Researcher: The binder covers a patch of loops and helices on the EIIA domain of the Escherichia coli mannitol-specific PTS component EIICBA.

The target sequence: FKLGAENIFLGRKAATKEEAIRFAGEQLVKGGYVEPEYVQAMLDREKLTPTYLGESIAVPHGTVEAKDRVLKTGVVFCQYPEGVRFGEEEDDIARLVIGIAARNNEHIQVITSLTNALDDESVIERLAHTTSVDEVLELLAGR

The starting antibody Fv: VH: QVQLVQSGAEVKKPGASVKVSCKAFGYKFIKYDIHWVRQAPGQGLEWVGWIDIYRDKTNYAQKFQGRVTMTRDTSISTAYMELSRLRSDDTAVYYCARSIQIDFPLMIWGQGTMVTVSS VL: DIQMTQSPSSVSASVGDRVTIACRASESLRGEFNWYQQRPGKAPQLLIYANDDLESGVPSRFSGSGSGTDFTLTINSLQPEDFATYYCQQHRGYRATFGGGTKLEIK

Predicted starting complex, target first:
């Protein structure tokens, strides 16, 4: 996947996963990736099952019905150093909330690339605490 | 190479149990779910259930409640399906299949395990 | 559980024909709908997901359509490799079900 510095948001805090999902969706709107209705579609999707992948990573995205609201494929990388609860278990805490908008069957490719890039615990720890946008770009480069 | 490799064919008598294994290769096992699907000879696909590998939570088709148990051992990247009180109509090929999350399709399938139940 | 009714159960057709296969769900779906192809002796393979999105490597002669409760798989200009059994599937929530299958046979 491709991630630009303009889509990286470090040092965020949120009380609920809905707040974090709404922020990610709003940044996707501002970046021209989705129409405004996609934000609610992301919230609706999260109600079906949590998008938490384990290891501090959540991947909020819209319902399948909202795919016509996606204007171009993109991600927003949102860092929550203190964590946001994203699942049913006590330790389902996301520090990396990566909002996804995808066209043309790209959802699977985007999530697969993210899991490959984020398979190293030491990389996840650096991403969860870095204050450097350039470090995020470097750690995720090549994947 | 992302792949799922299942244990070999089993022949069982009615009343016995069978435990089929599904070993994952080439990906981070805890990040994906495993489904089990069976197919009796000459018949269609029948969903048996799934397991959330990360959370160790399961959901089974109503038909199999009380007879099926799905487990996993994350230390060896292996999922299991155990079916008890076998009957002759449990004769089928049993597939494991992987999904990214429940709202995604079954993209990676194991080769299948033939379970034959006969007296 | 959501019931999936697939029709017809079998179709005889010739190479070059256009074939349409239908699937009906007992409850409305919000895109949790897929089509699988199964060739004899092989595991099923994903063909179409999310109602109408083609999996990578699937020829454009395959298309999906429909929403809610009624879904259609269309194969334009059948090729010899398309003679297989096709299954629809729903996967809403934590549960899934398959349709009964449609066997596509060469005439």
């Amino acid at each position: 996947f491709k991630l630009g510095a303009e889509n990286i948001f470090l040092g965020r805090k949120a009380a609920t996963k809905e707040e974090a999902i709404r922020f990610a969706g709003e940044q996707l709107v501002k970046g021209g990736y989705v129409e405004p209705e996609y934000v609610q579609a992301m919230l609706d999707r999260e109600k079906l099952t949590p998008t938490y992948l384990g290891e501090s990573i959540a991947v909020p995205h819209g319902t399948v019905e909202a795919k016509d609201r996606v204007l171009k494929t993109g991600v927003v990388f949102c860092q929550y150093p203190e964590g946001v609860r994203f699942g049913e278990e006590e330790d389902d805490i996301a520090r990396l909330v990566i909002g996804i908008a995808a066209r043309n069957n790209e959802h699977i490719q985007v999530i697969t690339s993210l899991t490959n890039a984020l398979d190293d615990e030491s990389v996840i720890e650096r991403l969860a605490h870095t204050t450097s946008v350039d470090e995020v770009l470097e750690l995720l480069a090549g994947r | 190479q992302v792949q799922l490799v299942q244990s070999g064919a089993e022949v069982k008598k009615p009343g016995a149990s069978v435990k089929v294994s599904c070993k994952a290769f080439g990906y981070k096992f805890i990040k994906y779910d495993i489904h089990w699907v069976r197919q009796a000879p000459g018949q269609g696909l029948e969903w048996v259930g799934w397991i959330d590998i990360y959370r160790d939570k399961t959901n089974y088709a109503q038909k199999f409640q009380g007879r099926v148990t799905m487990t996993r051992d994350t230390s060896i990247s292996t999922a299991y399906m155990e079916l008890s009180r076998l009957r002759s109509d449990d004769t089928a090929v049993y597939y494991c299949a992987r999904s990214i999350q429940i709202d995604f399709p079954l993209m990676i399938w194991g080769q299948g395990t033939m379970v034959t139940v006969s007296s | 559980d959501i019931q999936m009714t697939q029709s017809p159960s079998s179709v005889s057709a010739s190479v070059g024909d256009r074939v349409t296969i239908a699937c009906r769900a007992s409850e409305s779906l919000r895109g949790e709908f897929n089509w699988y192809q199964q060739r004899p002796g092989k595991a099923p393979q994903l063909l179409i997901y999310a109602n109408d999105d083609l999996e990578s490597g699937v020829p454009s002669r395959f298309s999906g359509s429909g929403s809610g409760t009624d879904f259609t798989l269309t194969i334009n200009s059948l090729q010899p490799e398309d003679f297989a059994t096709y299954y629809c599937q729903q996967h809403r929530g934590y549960r899934a079900t398959f349709g009964g299958g449609t066997k596509l046979e060469i005439k």

Modeller: All structures and outcomes here are computed predictions, not measurements. Numbering runs sequentially along each chain. Binder residues are marked VH or VL; the rest are the target's. Each round starts from the parent, the best design so far.

Researcher: With I to L at VH position 100 and R to Q at VL position 30, would the binder hold more firmly?

Modeller: No, less firmly, by prediction. VH L100 still packs against helix residues I108 and I111, while neutral VL Q30 touches E65 without the arginine's salt bridge. Either swap could be responsible.

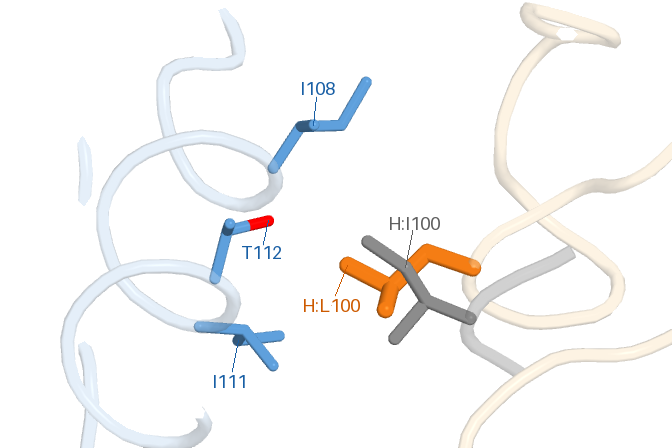
I to L at VH position 100 (old side chain gray, new orange) near target I108 and I111 (blue). In every panel, a dashed line is a polar contact in that particular model; only those that persist from model to model count as bonds in the text.

Researcher: In VL, do Y to L at position 49 and D to E at position 53 help or hurt?

Modeller: They probably hurt predicted binding. VL E53 keeps the K67 salt bridge and reaches N104, but VL L49, lacking a hydroxyl, loses the hydrogen bond to N105's backbone.

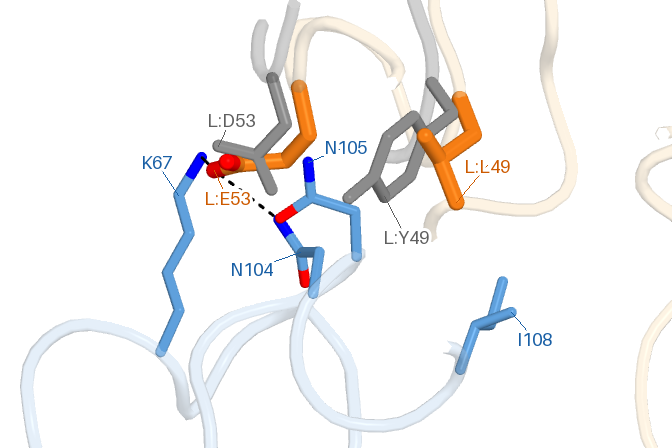
Y to L at VL position 49 and D to E at 53, near target K67, N104 and N105.

Researcher: Do R to S at VH position 55, I to T at VH position 100 and R to Y at VL position 30 strengthen binding?

Modeller: No, predicted binding gets far weaker. The old arginines pair with D92 and E65, and the isoleucine lies against I108 and I111. The variant cannot be placed reliably, so its contacts are unknown.

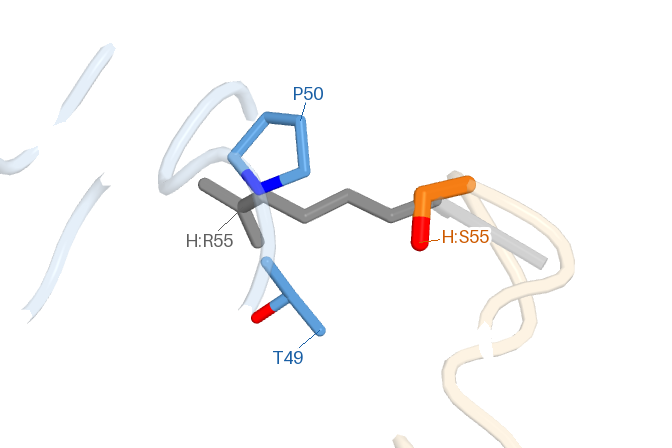
R to S at VH position 55 near target T49 and P50, with the old binder overlaid on the new pose.

Researcher: Do D to N at VH position 103, F to Y at VH position 104 and Y to R at VL position 94 damage the interface?

Modeller: No, binding is expected to hold. VH N103 leaves R45 and H61 to hydrogen-bond with H107. VH Y104 leaves the helix for T49, which VL R94 releases. The new bonds may offset the losses, but the parent stays.

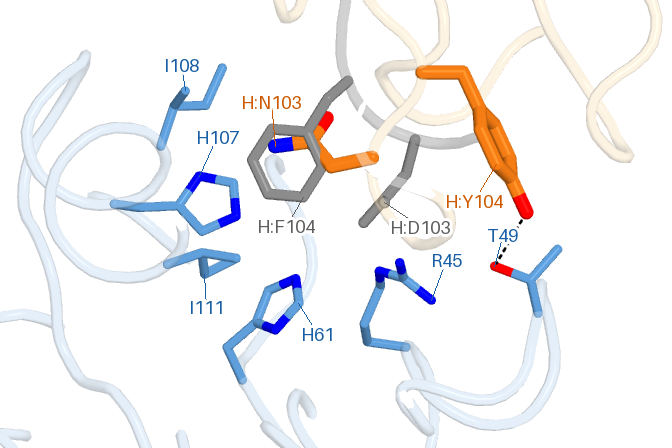
D to N at VH position 103 and F to Y at 104, near target R45, T49, H61 and H107.

Researcher: In VH, do K to G at position 31 and Q to W at position 101 tighten or loosen the complex?

Modeller: Neither; modelled binding is about the same, so neither is kept. VH G31 loses lysine's contacts, including the E55 salt bridge. VH W101 trades hydrogen bonds to R45 and T51 for broad packing that includes nonpolar L53, V59 and I111, perhaps compensating.

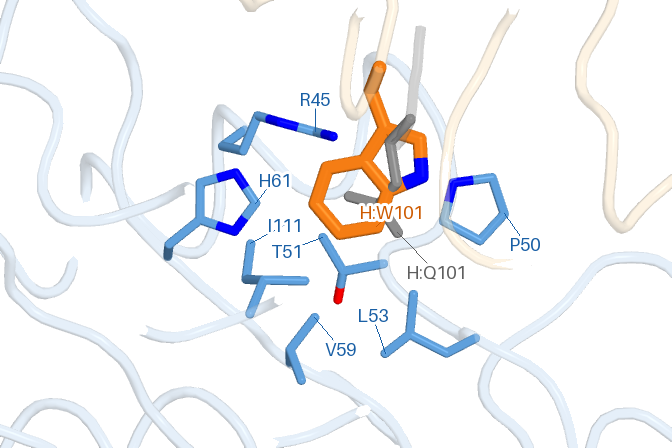
Q to W at VH position 101, near target L53, V59 and I111.

Researcher: Imagine R to H at VH position 55, A to Y at VL position 50 and Y to H at VL position 94. How does affinity compare?

Modeller: Predicted affinity is higher, making this the parent. VH H55 replaces the D92 salt bridge with a hydrogen bond and rests against E89 and D92. VL Y50's ring reaches V64 and H107, beyond alanine's range, while VL H94 only grazes T49. The added packing plausibly helps.

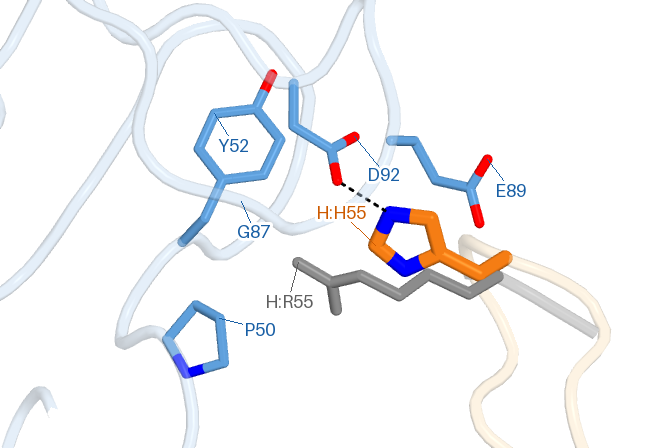
R to H at VH position 55, near target E89 and D92.

Researcher: Would K to V at VH position 31, I to V at VH position 100 and Y to W at VL position 49 give a firmer hold?

Modeller: No, a far weaker one is predicted. VH V100 still meets the helix, but VH V31 cannot pair with E55, and VL W49 loses I108 and the N105 backbone bond. These losses may add up.

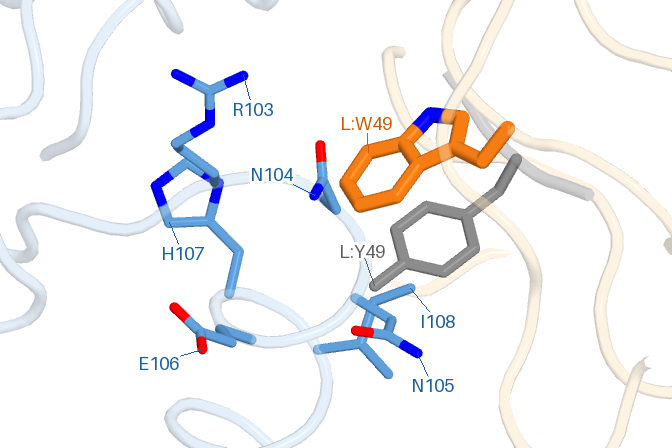
Y to W at VL position 49, near target N104, N105 and I108.

Researcher: In VH, do I to V at position 102 and D to N at position 103 help or hurt?

Modeller: They probably hurt, in the model. The shorter VH V102 only brushes T49. Uncharged VH N103 gives up the R45 salt bridge and H61 hydrogen bond, bonding to T49 instead.

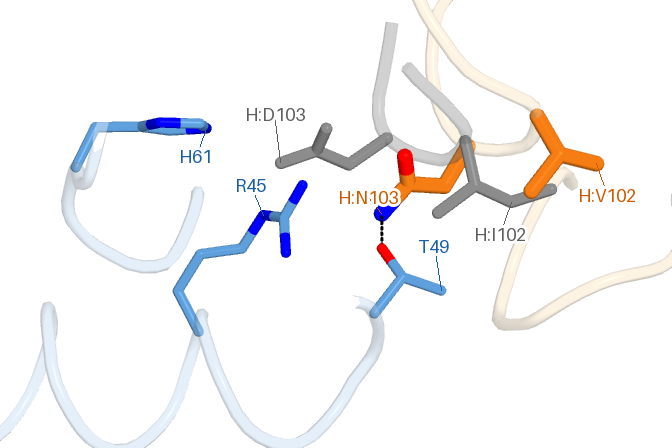
I to V at VH position 102 and D to N at 103, near target R45, T49 and H61.

Researcher: In VL, do R to D at position 30 and D to H at position 53 strengthen the hold?

Modeller: No, computed binding gets far weaker. Salt bridges to E65 and K67 disappear, and the binder shifts. VL D30 puts a negative charge beside E65, suggesting repulsion.

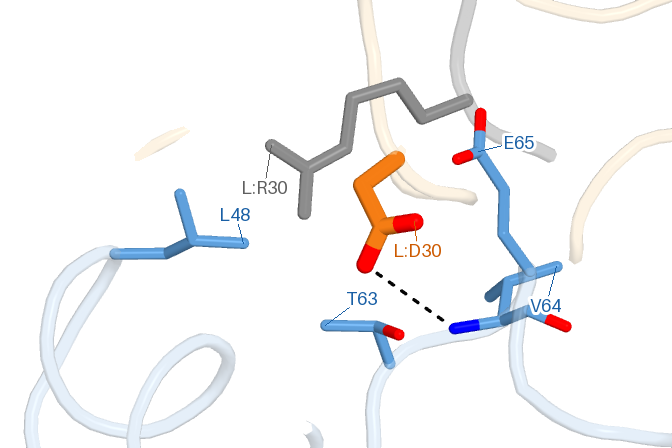
R to D at VL position 30, near target V64 and E65.

Researcher: Is the interface damaged by K to R at VH position 28, Y to L at VH position 54 and R to Q at VL position 30?

Modeller: Yes, predicted binding suffers. VH R28 keeps E55 and adds D119, but VH L54 scarcely reaches Y52 and G54, where the aromatic ring sits in the parent. VL Q30 loses the E65 salt bridge, and the binder moves.

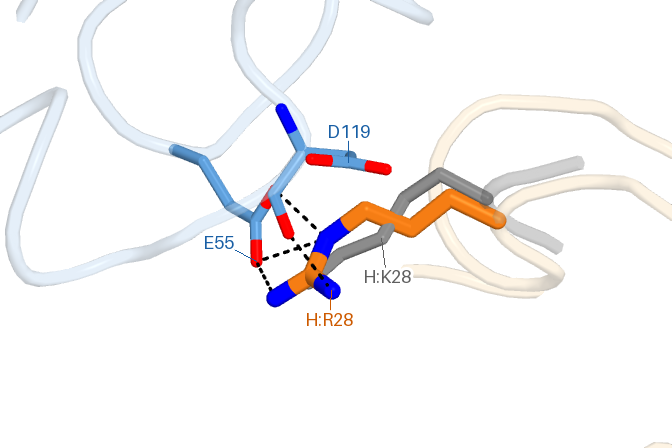
K to R at VH position 28, near target E55 and D119.

Researcher: In VH, do H to K at position 55 and F to Y at position 104 tighten or loosen the complex?

Modeller: They greatly loosen the modelled complex. VH K55 trades packing for a D92 salt bridge, and VH Y104 adds hydrogen bonds to H61 and H107, while VH Q101 loses its bond to R45. These contacts don't explain so large a drop.

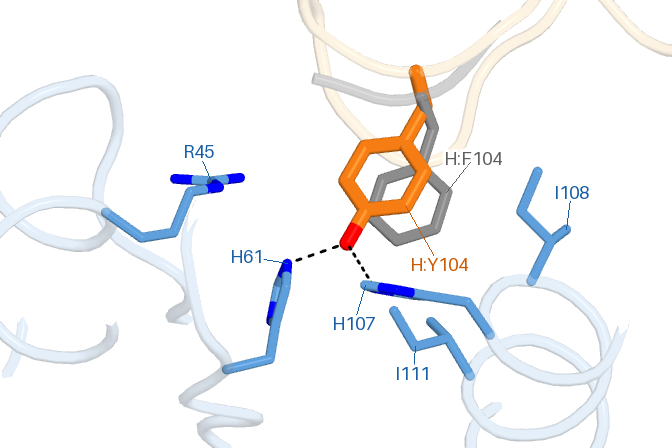
F to Y at VH position 104, near target H61 and H107.

Researcher: Suppose VH takes K to R at position 28 and I to V at position 102. How does affinity compare?

Modeller: It is predicted to be higher, and both swaps carry forward. VH R28 keeps the E55 salt bridge and adds packing against E55 and D119, while VH V102 touches L48 as well as T49. Both appear in earlier losing rounds, so accompanying swaps seem to matter.

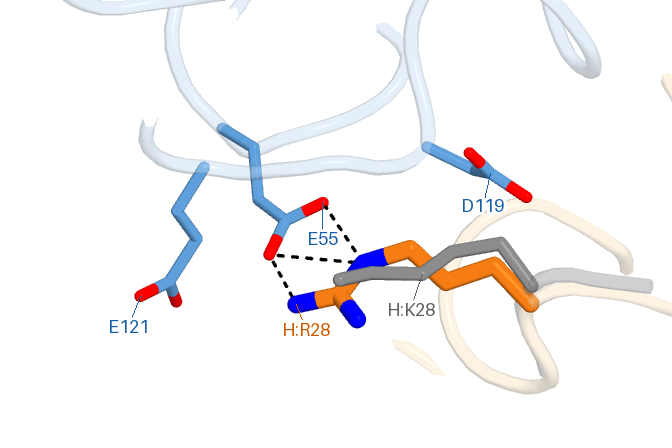
K to R at VH position 28, near target E55, D119 and E121.

Researcher: With Q to K at VH position 101 and Y to A at VL position 50, would the hold be firmer?

Modeller: No, less firm, by prediction. VH K101 touches L53 but loses the hydrogen bond to R45, an unlikely partner for another positive charge. VL A50 keeps its backbone bond to K67 but loses V64 and H107.

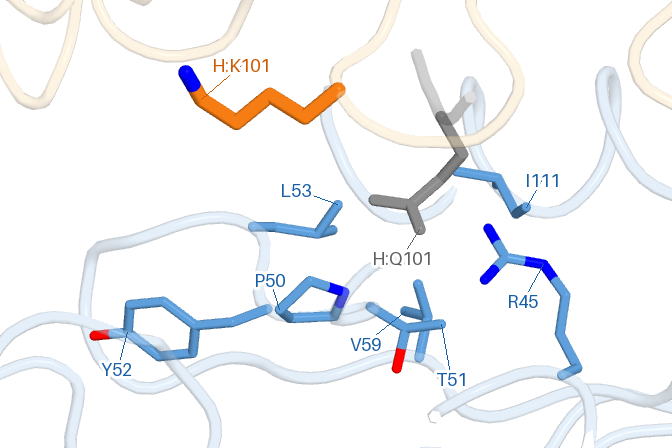
Q to K at VH position 101, near target R45 and L53.

Researcher: Do Y to L at VH position 54 and R to L at VL position 92 help or hurt?

Modeller: They hurt predicted binding. VL L92 finds L48 where arginine has no steady partner, but VH L54 nearly loses G54 and the binder shifts again. Leucine may be a poor substitute for a flat ring against glycine.

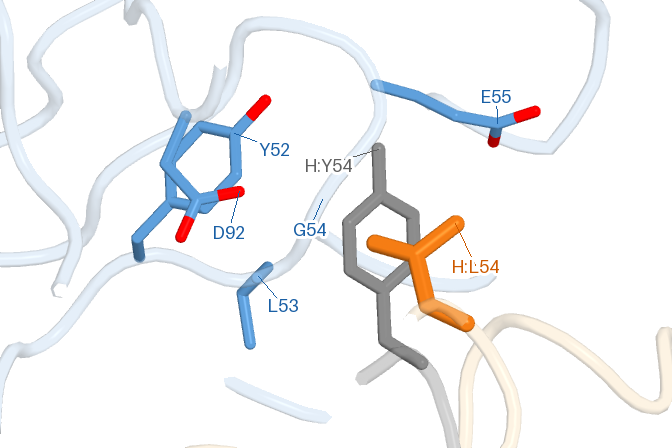
Y to L at VH position 54, near target Y52 and G54.

Researcher: Do M to E at VH position 107 and R to Q at VL position 30 strengthen binding?

Modeller: Yes, predicted binding strengthens, and both are kept. VH E107 touches I108 as methionine does, and VL Q30 loses the E65 salt bridge, so their own contacts don't explain it. Gains elsewhere may contribute: VH Y32 meets T112, and VH I100 regains I108.

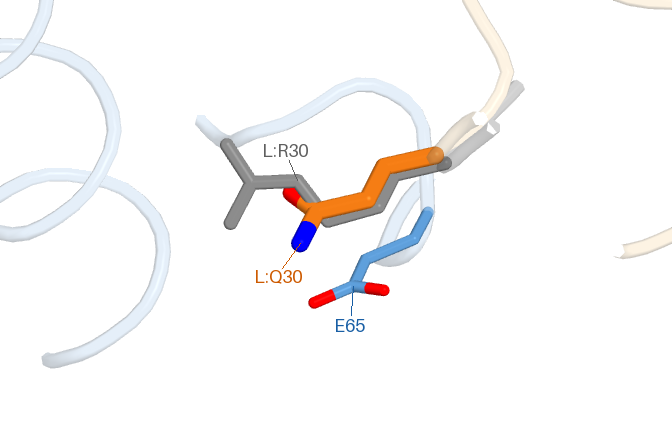
R to Q at VL position 30, near target E65.

Researcher: Which design is best overall?

Modeller: This one, predicted to bind far better than the start. It carries VH R28, H55, V102 and E107, with VL Q30, Y50 and H94.

Its sequence: VH: QVQLVQSGAEVKKPGASVKVSCKAFGYRFIKYDIHWVRQAPGQGLEWVGWIDIYHDKTNYAQKFQGRVTMTRDTSISTAYMELSRLRSDDTAVYYCARSIQVDFPLEIWGQGTMVTVSS VL: DIQMTQSPSSVSASVGDRVTIACRASESLQGEFNWYQQRPGKAPQLLIYYNDDLESGVPSRFSGSGSGTDFTLTINSLQPEDFATYYCQQHRGHRATFGGGTKLEIK

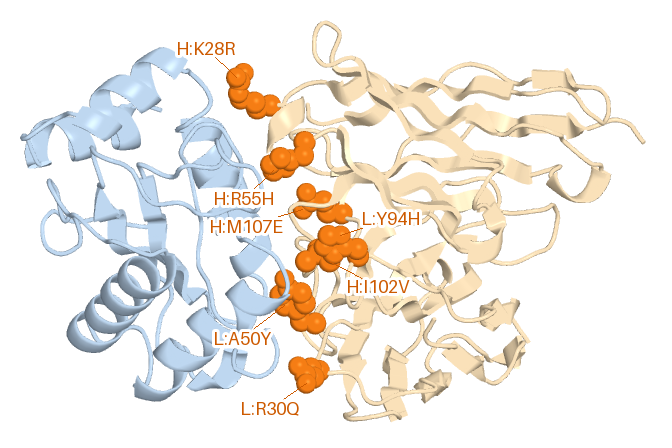
The final complex, with the target pale blue, the binder pale orange and changed side chains as orange spheres.

Researcher: What does this target want from a binder?

Modeller: The predictions favor nonpolar side chains at VH 100, 104 and 105 against the helix bearing I108 and I111, with VH Q101 and VH D103 engaging R45. Complementary charges surround them: basic VH 28 and 31 for E55, VH K57 for E88 and E89, and acidic VL 52 and 53 for K67. Rings appear to suit the rim, with tyrosines at VH 54, VL 49 and VL 50, and histidine at VH 55. The E65 salt bridge is dispensable.

The predictions disfavor designs with leucine at VH 54, lysine at VH 101, a replacement for VL Y49, or an acid facing E65. Every swap comes with others, so each preference remains an inference.